# Mutating a nanobody against an Lrp/AsnC family regulator

The target is an Lrp/AsnC family transcriptional regulator from a Candidatus Bathyarchaeota archaeon.

Target sequence: MLSYVLLKVKPGYDRKVLQELSELTQVKEAETVYGEYDLIVKVDIETLDDLDDFVFNTLRKIAGIEKTTTLLTSEILGEETDVTK

Starting nanobody (both chains are numbered sequentially): QVQLQESGGGLVQAGGSLRLSCAASGSGLRFLLMGWYRQAPGKEREFVAGIDIFGNTNYADSVKGRFTISRDNAKNTVYLQMNSLKPEDTAVYYCAVSTRWVKPESMRLASNYAYWGQGTQVTVSS

This is the structural model for those sequences.
């Protein structure tokens, strides 16, 4: 299932974070954005439980990532339960 | 506005070599993905090779071992070294670039490329 994660990245870490993201099998696409966040990342992960684990135990442990916000598609929400975890 | 300038096309005998270049200009954009496509008369445009900002590559099966893609990030320029050319390689070659990074297997999808050159003719005679 495809989901999006918005990343806020510490100044000077954009290339390092992007390179680490490029090495993760779950990460399919990334693009630089401007505004409150610095990157939008497309991920392909089977379940919401695995997505939650990936965000908290993989993405948030990458040096230079200051903030993450997960965007779930309406199709995912129709299949899942509580997203307030 | 982004402008793509291809060069290096021409007429060459089978077994010969050509090197294509494509310089991207028109802004301070950082292109995370660059690639080459080709289109022979009466055929659909097809993927040739792609390269990301880290040097990861993807090649069409028909060109593996004969063609090499490379890039100069400082010049926003992508290259295609074409060796052991065959008459079947005759086509208009287009460079394409994007500010989007994708996994190497997705470099084949033309929808991932935002900007396209006007093309350069490569003709391989028998």
């Amino acid at each position: 299932m495809l989901s999006y994660v918005l990343l806020k990245v510490k100044p000077g870490y954009d290339r390092k974070v992007l390179q680490e993201l490029s090495e993760l099998t779950q990460v399919k696409e990334a693009e630089t954005v401007y505004g409150e966040y610095d990157l939008i990342v497309k991920v392909d992960i089977e379940t919401l439980d695995d997505l939650d684990d990936f965000v908290f135990n993989t993405l948030r442990k990458i040096a230079g990532i200051e903030k993450t916000t997960t965007l779930l598609t309406s199709e995912i929400l129709g299949e899942e339960t509580d997203v307030t975890k | 506005q982004v402008q793509l300038q291809e060069s290096g096309g021409g007429l060459v005998q089978a077994g010969g070599s050509l090197r294509l270049s494509c310089a991207a200009s028109g802004s301070g954009l950082r292109f995370l993905l660059m690639g080459w496509y080709r289109q022979a008369p009466g055929k659909e445009r097809e993927f040739v090779a792609g390269i990301d900002i880290f040097g990861n590559t993807n090649y069409a099966d028909s060109v593996k071992g004969r063609f090499t893609i490379s890039r100069d990030n400082a010049k926003n320029t992508v290259y295609l070294q074409m060796n052991s050319l065959k008459p079947e390689d005759t086509a208009v070659y287009y460079c394409a670039v994007s500010t989007r990074w994708v996994k190497p297997e997705s470099m084949r999808l033309a929808s991932n490329y935002a900007y396209w050159g006007q093309g350069t003719q490569v003709t391989v005679s028998s």

Every structure and binding effect described here is predicted by computation rather than measured.

## 1. F54E

How does F54E, in the binder's CDR2, compare with the starting sequence?

It ranks far lower and is dropped. The binder's Phe54 lies against Arg15, Leu18, Gln19 and Ser22 on a target helix, whereas the glutamate candidate has no reliable modelled placement. A charged group probably cannot replace the ring's nonpolar contact, even near an arginine.

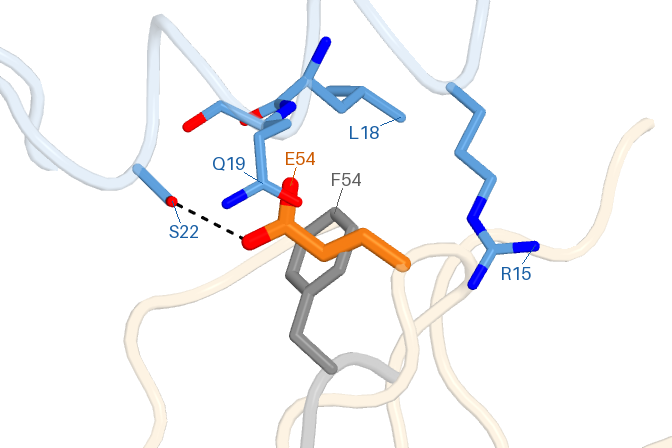
F54E, with the old side chain in gray, the new one in orange, and target Arg15, Leu18, Gln19 and Ser22 in blue. Here and below, any dashes link polar atoms that lie close in one sampled model; only those that persist from model to model count as bonds in the text.

## 2. R30P

What happens when CDR1 receives the mutation R30P?

The candidate ranks higher and becomes the parent sequence, the basis for further mutations and comparisons. Arg30 only grazes target Arg15, and Pro30 only grazes target Thr32. However, binder Leu29 now meets target Thr32 and Tyr34, and binder Arg100 settles against target Glu31. Proline may help by stiffening the loop in a useful shape.

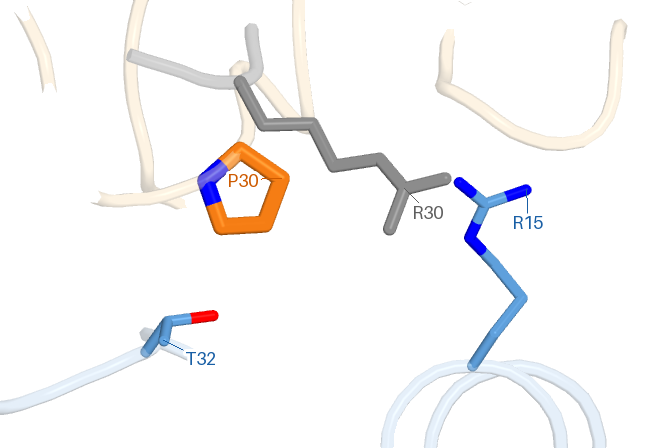
R30P beside target Arg15 and Thr32.

## 3. F54Y and W101M

How does F54Y fare together with W101M in CDR3?

The pair ranks far lower, so neither is kept. In the parent sequence, Phe54 covers the target helix, while Trp101 contacts target Ser22, Glu29 and Ala30 and forms a backbone hydrogen bond with Ala30. The candidate has no dependable pose, and this comparison alone cannot divide the blame.

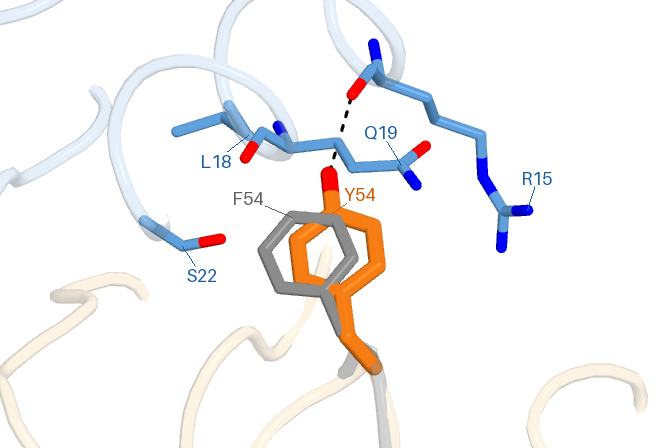
F54Y beside target Arg15, Leu18, Gln19 and Ser22.

## 4. V102I

What does one more carbon in CDR3, through V102I, do?

It ranks lower, and valine stays. Both side chains rest against Glu29 on a target strand, so the contacts leave the difference unexplained.

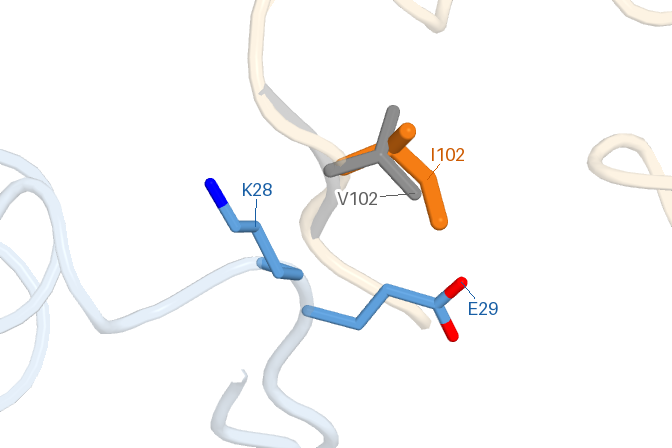
V102I beside target Lys28 and Glu29.

## 5. K103W

Where does the CDR3 mutation K103W rank?

Far lower than the parent sequence, which is retained. Binder Lys103 donates hydrogen bonds to the backbone of target Ser22 and Leu24. Tryptophan loses these, while keeping the packing and backbone pairing with target Lys28. The lost bonds may matter, or the bulky double ring may fit poorly.

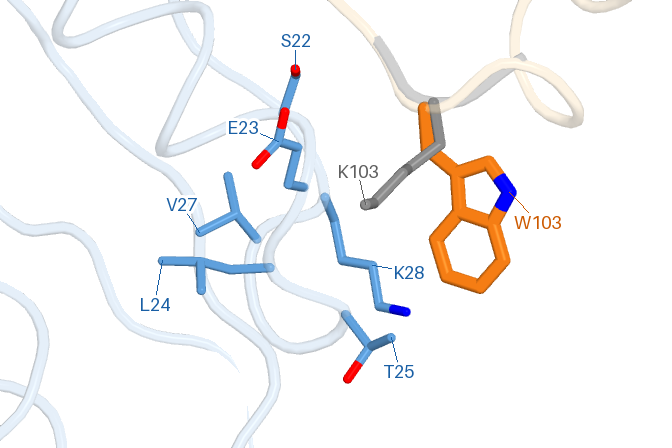
K103W beside target Ser22, Leu24 and Lys28.

## 6. F54Y

What does F54Y do by itself?

This candidate ranks far lower and is discarded. Tyr54 still lies against target Leu18, Gln19 and Ser22, and it hydrogen-bonds to the backbone of target Arg15 and Gln19. Burying a hydroxyl here may cost more than those bonds repay. This mutation alone could account for the drop in candidate 3.

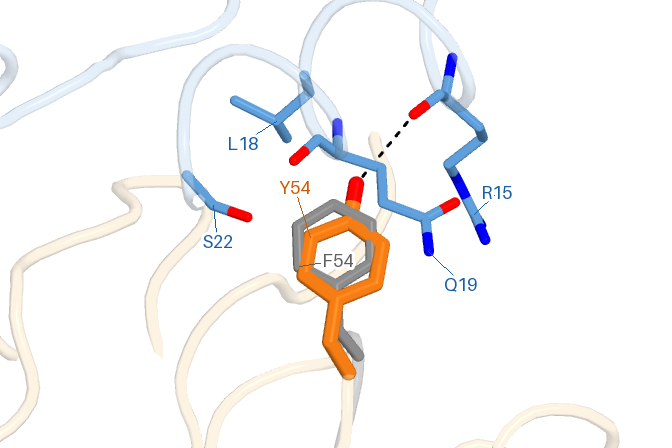
F54Y beside target Arg15, Leu18, Gln19 and Ser22.

## 7. K103Y

How does K103Y compare with the parent sequence?

The two rank about level, so lysine remains. Like tryptophan, Tyr103 keeps the contacts with target Lys28 and loses the bonds to target Ser22 and Leu24. That loss alone therefore cannot explain candidate 5. Here binder Trp101 gains contact with target Val27 and Lys28, which may compensate.

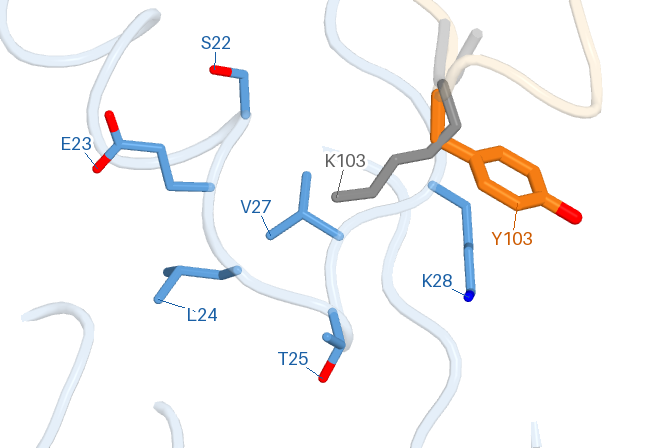
K103Y beside target Ser22, Leu24, Val27 and Lys28.

## 8. L29Y

What follows from placing a ring in CDR1 with L29Y?

The candidate ranks lower and is set aside. Leucine and tyrosine both lean on target Thr32 and Tyr34. The larger ring finds no new partner, and the contacts give no clear reason for the decline.

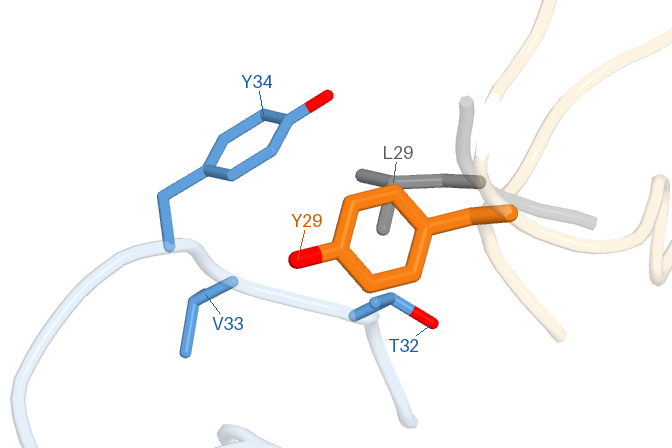
L29Y beside target Thr32, Val33 and Tyr34.

## 9. W101Y

What is the effect of exchanging aromatic residues with W101Y?

It ranks far lower, leaving tryptophan in place. Tyr101 keeps target Ser22 and Ala30, including the backbone bond, but loses target Glu29. Binder Val102 also leaves Glu29, and binder Lys103 lets go of target Lys28. A new backbone hydrogen bond from binder Gly28 to target Tyr34 does not make up for this. Tryptophan's broad ring seems to seat this whole stretch of CDR3.

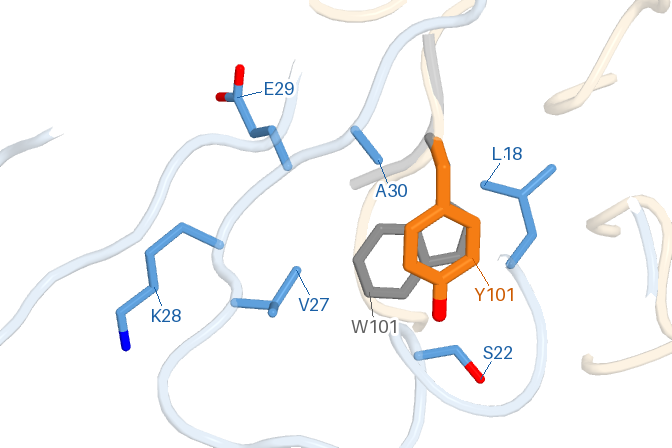
W101Y beside target Ser22, Lys28, Glu29 and Ala30.

## 10. L32Q

How does the polar mutation L32Q fare in CDR1?

It ranks lower and is not kept. Binder Leu32 makes a hydrophobic contact with target Leu18, whereas glutamine merely brushes Leu18 and Arg15. Binder Leu29 also loses target Thr32 and Tyr34, and binder Trp101 loses its packing against target Ala30. An amide is probably a poor partner for this nonpolar spot.

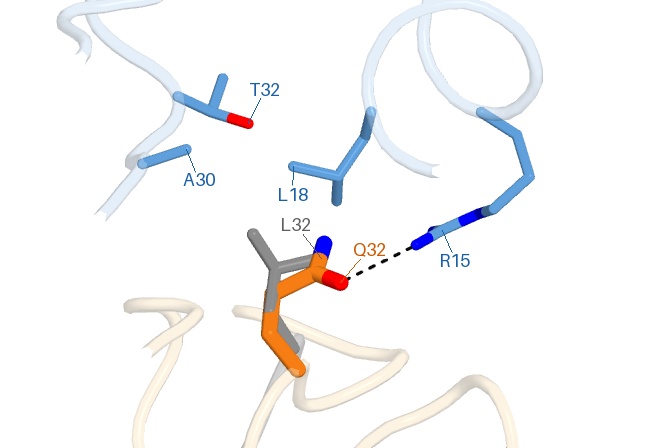
L32Q beside target Arg15, Leu18, Ala30 and Thr32.

## 11. L32P

And what of L32P at the same position?

Proline also ranks lower, so leucine stays. Pro32 makes no lasting contact with the target. Binder Trp101 picks up target Leu18, but binder Leu29 again loses target Thr32 and Tyr34. Both substitutions suggest that leucine's nonpolar reach helps hold CDR1 in place.

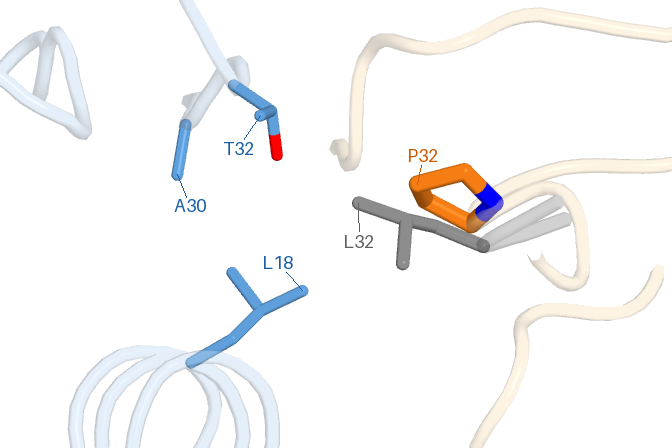
L32P beside target Leu18, Ala30 and Thr32.

## 12. F54W

What comes of enlarging the CDR2 ring with F54W?

The parent sequence ranks higher than this candidate and stands. Trp54 keeps target Leu18, Gln19 and Ser22 but loses Arg15. The extra bulk gains no partner and may sit awkwardly on the helix.

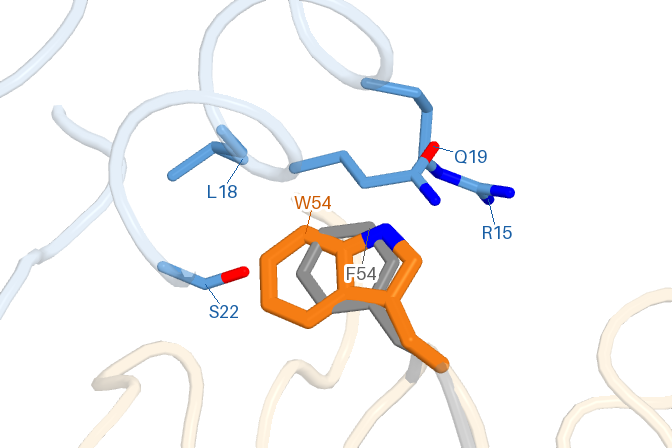
F54W beside target Arg15, Leu18, Gln19 and Ser22.

## 13. P30T

Where does P30T leave the nanobody?

It ranks lower, and proline is retained. Thr30 makes glancing contact with target Arg15, as arginine did, and binder Leu29 comes away from target Thr32 and Tyr34. This supports the inference that proline acts through loop shape.

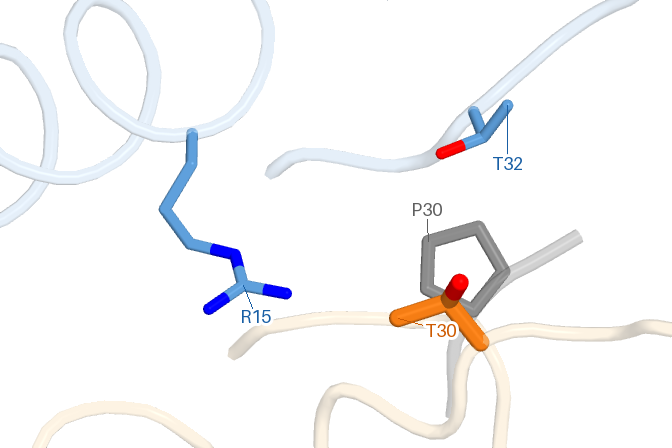
P30T beside target Arg15 and Thr32.

## 14. W101K

How does a positive charge in CDR3, from W101K, affect the ranking?

The candidate ranks far lower and is dropped. No trustworthy pose emerges to replace Trp101's contacts with target Ser22, Glu29 and Ala30. Despite the nearby glutamate, a thin, flexible lysine apparently cannot stand in for a broad ring.

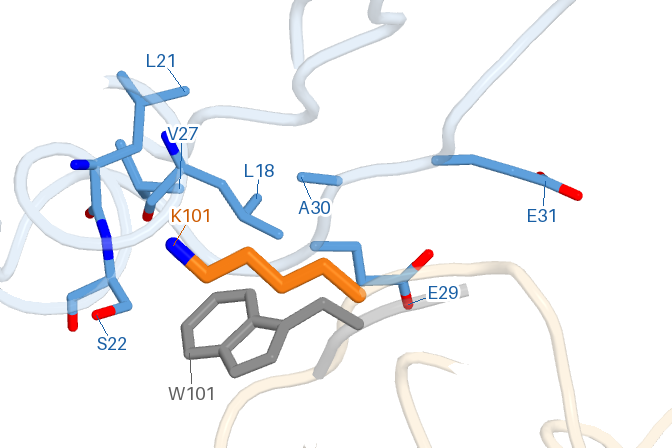
W101K laid onto the parent sequence's pose, beside target Ser22, Glu29 and Ala30.

## 15. F54Y and K103Q

What happens when F54Y is paired with K103Q?

Together they rank far lower, and neither is adopted. Tyr54 repeats its bonds to the backbone of target Arg15 and Gln19. Gln103 keeps target Lys28 and bonds to the backbone of target Val27 instead of Ser22 and Leu24. Since F54Y alone causes a large drop, the result says little about glutamine.

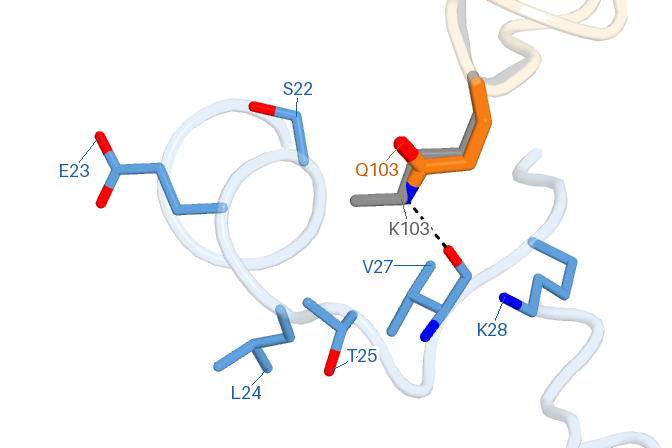
K103Q beside target Ser22, Leu24, Val27 and Lys28.

## 16. F54L

What does removing the ring with F54L do?

This candidate ranks higher and becomes the parent sequence. Leu54 contacts target Arg15, Leu18 and Gln19, giving up Ser22. Binder Gly28 gains a backbone hydrogen bond to target Tyr34, while binder Leu32 reaches target Thr32 and binder Thr99 pairs with its backbone. Binder Lys103 loses target Lys28. A smaller nonpolar side chain may let the nanobody settle closer around target Thr32 and Tyr34.

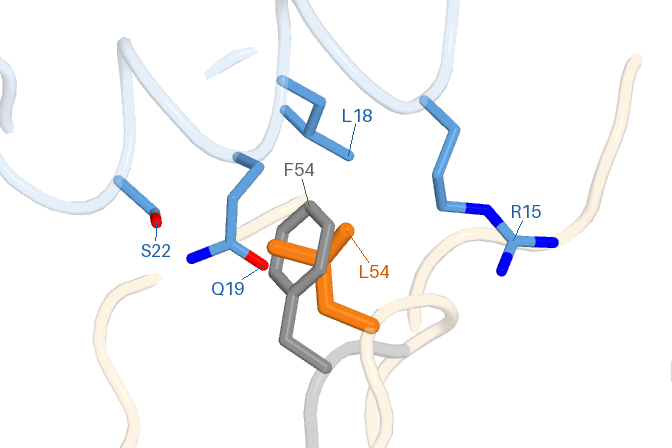
F54L beside target Arg15, Leu18, Gln19 and Ser22.

## 17. R100K and K103R

How do the CDR3 mutations R100K and K103R fare together?

The pair ranks higher, and both enter the parent sequence. Arg100 forms a salt bridge with target Glu31, whereas Lys100 bridges to target Glu29 and lies against both glutamates. Arg103 keeps the bonds to the backbone of target Ser22 and Leu24, adds one to Val27 and restores packing against Lys28. Arginine's branched tip suits a cluster of backbone carbonyls, but neither mutation can be credited alone.

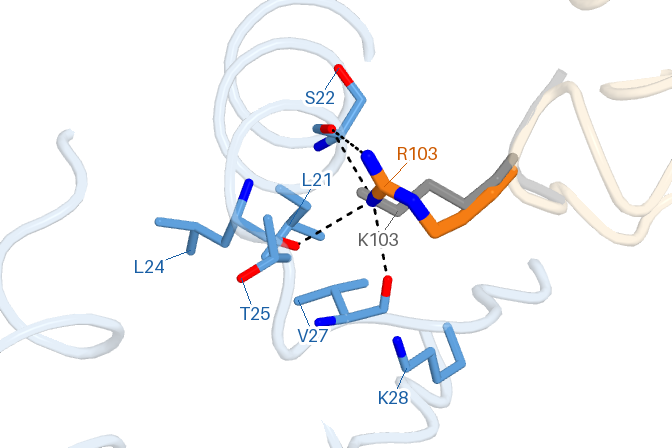
K103R beside target Ser22, Leu24, Val27 and Lys28.

## 18. L54P

What is the result of L54P in CDR2?

It ranks far lower, so leucine remains. Pro54 touches target Leu18 and Gln19, just as Leu54 does in the parent sequence. Binder Ile53 even gains target Leu18, and binder Leu32 gains target Glu31. These contacts do not explain the fall, though proline may strain the loop.

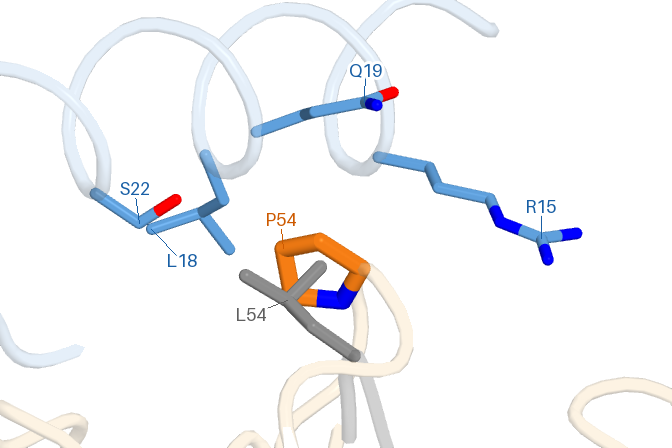
L54P beside target Arg15, Leu18, Gln19 and Ser22.

## 19. R103Q

How does the uncharged mutation R103Q compare?

Its rank is essentially unchanged, and arginine is kept. Gln103 hydrogen-bonds to the backbone of target Ser22 and Val27 but loses Leu24 and Lys28. A positive charge appears unnecessary here.

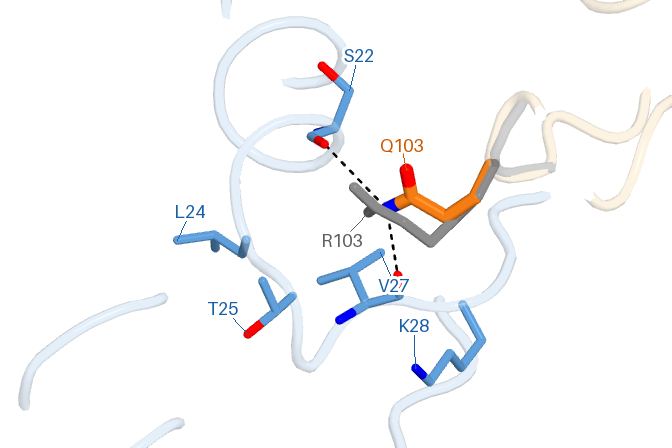
R103Q beside target Ser22, Leu24, Val27 and Lys28.

## What this target wants from a binder

Candidate 17 is the best overall, carrying R30P, F54L, R100K and K103R. It ranks far higher than the starting nanobody, and its interface is predicted with confidence.

Final sequence: QVQLQESGGGLVQAGGSLRLSCAASGSGLPFLLMGWYRQAPGKEREFVAGIDILGNTNYADSVKGRFTISRDNAKNTVYLQMNSLKPEDTAVYYCAVSTKWVRPESMRLASNYAYWGQGTQVTVSS

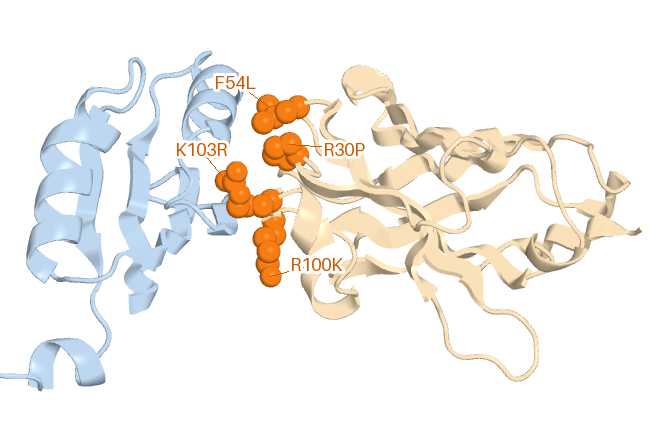
The final complex, with the target in pale blue, the binder in pale orange and side chains that differ from the start as orange spheres.

In CDR3, the predictions favor tryptophan at binder position 101, spanning target Leu18, Ser22, Glu29 and Ala30; tyrosine and lysine rank far lower. Backbone bonds from binder Trp101 to target Ala30 and binder Thr99 to target Thr32 secure the loop along the target strand. A positive residue at binder position 100 complements target Glu29 and Glu31, and valine is preferred to isoleucine at 102. Binder position 103 is more tolerant: arginine or glutamine can bond to the target backbone, and tyrosine matches lysine, but tryptophan is best avoided.

In CDR2, the predictions favor a moderately sized nonpolar side chain at binder position 54, against target Leu18 and Gln19. Leucine leads phenylalanine, tryptophan trails it, and glutamate, tyrosine and proline carry large predicted penalties.

In CDR1, they favor Leu29 against target Thr32 and Tyr34, Pro30 as a likely brace for the loop, and Leu32 against target Leu18. They disfavor tyrosine at binder position 29, arginine or threonine at 30, and glutamine or proline at 32.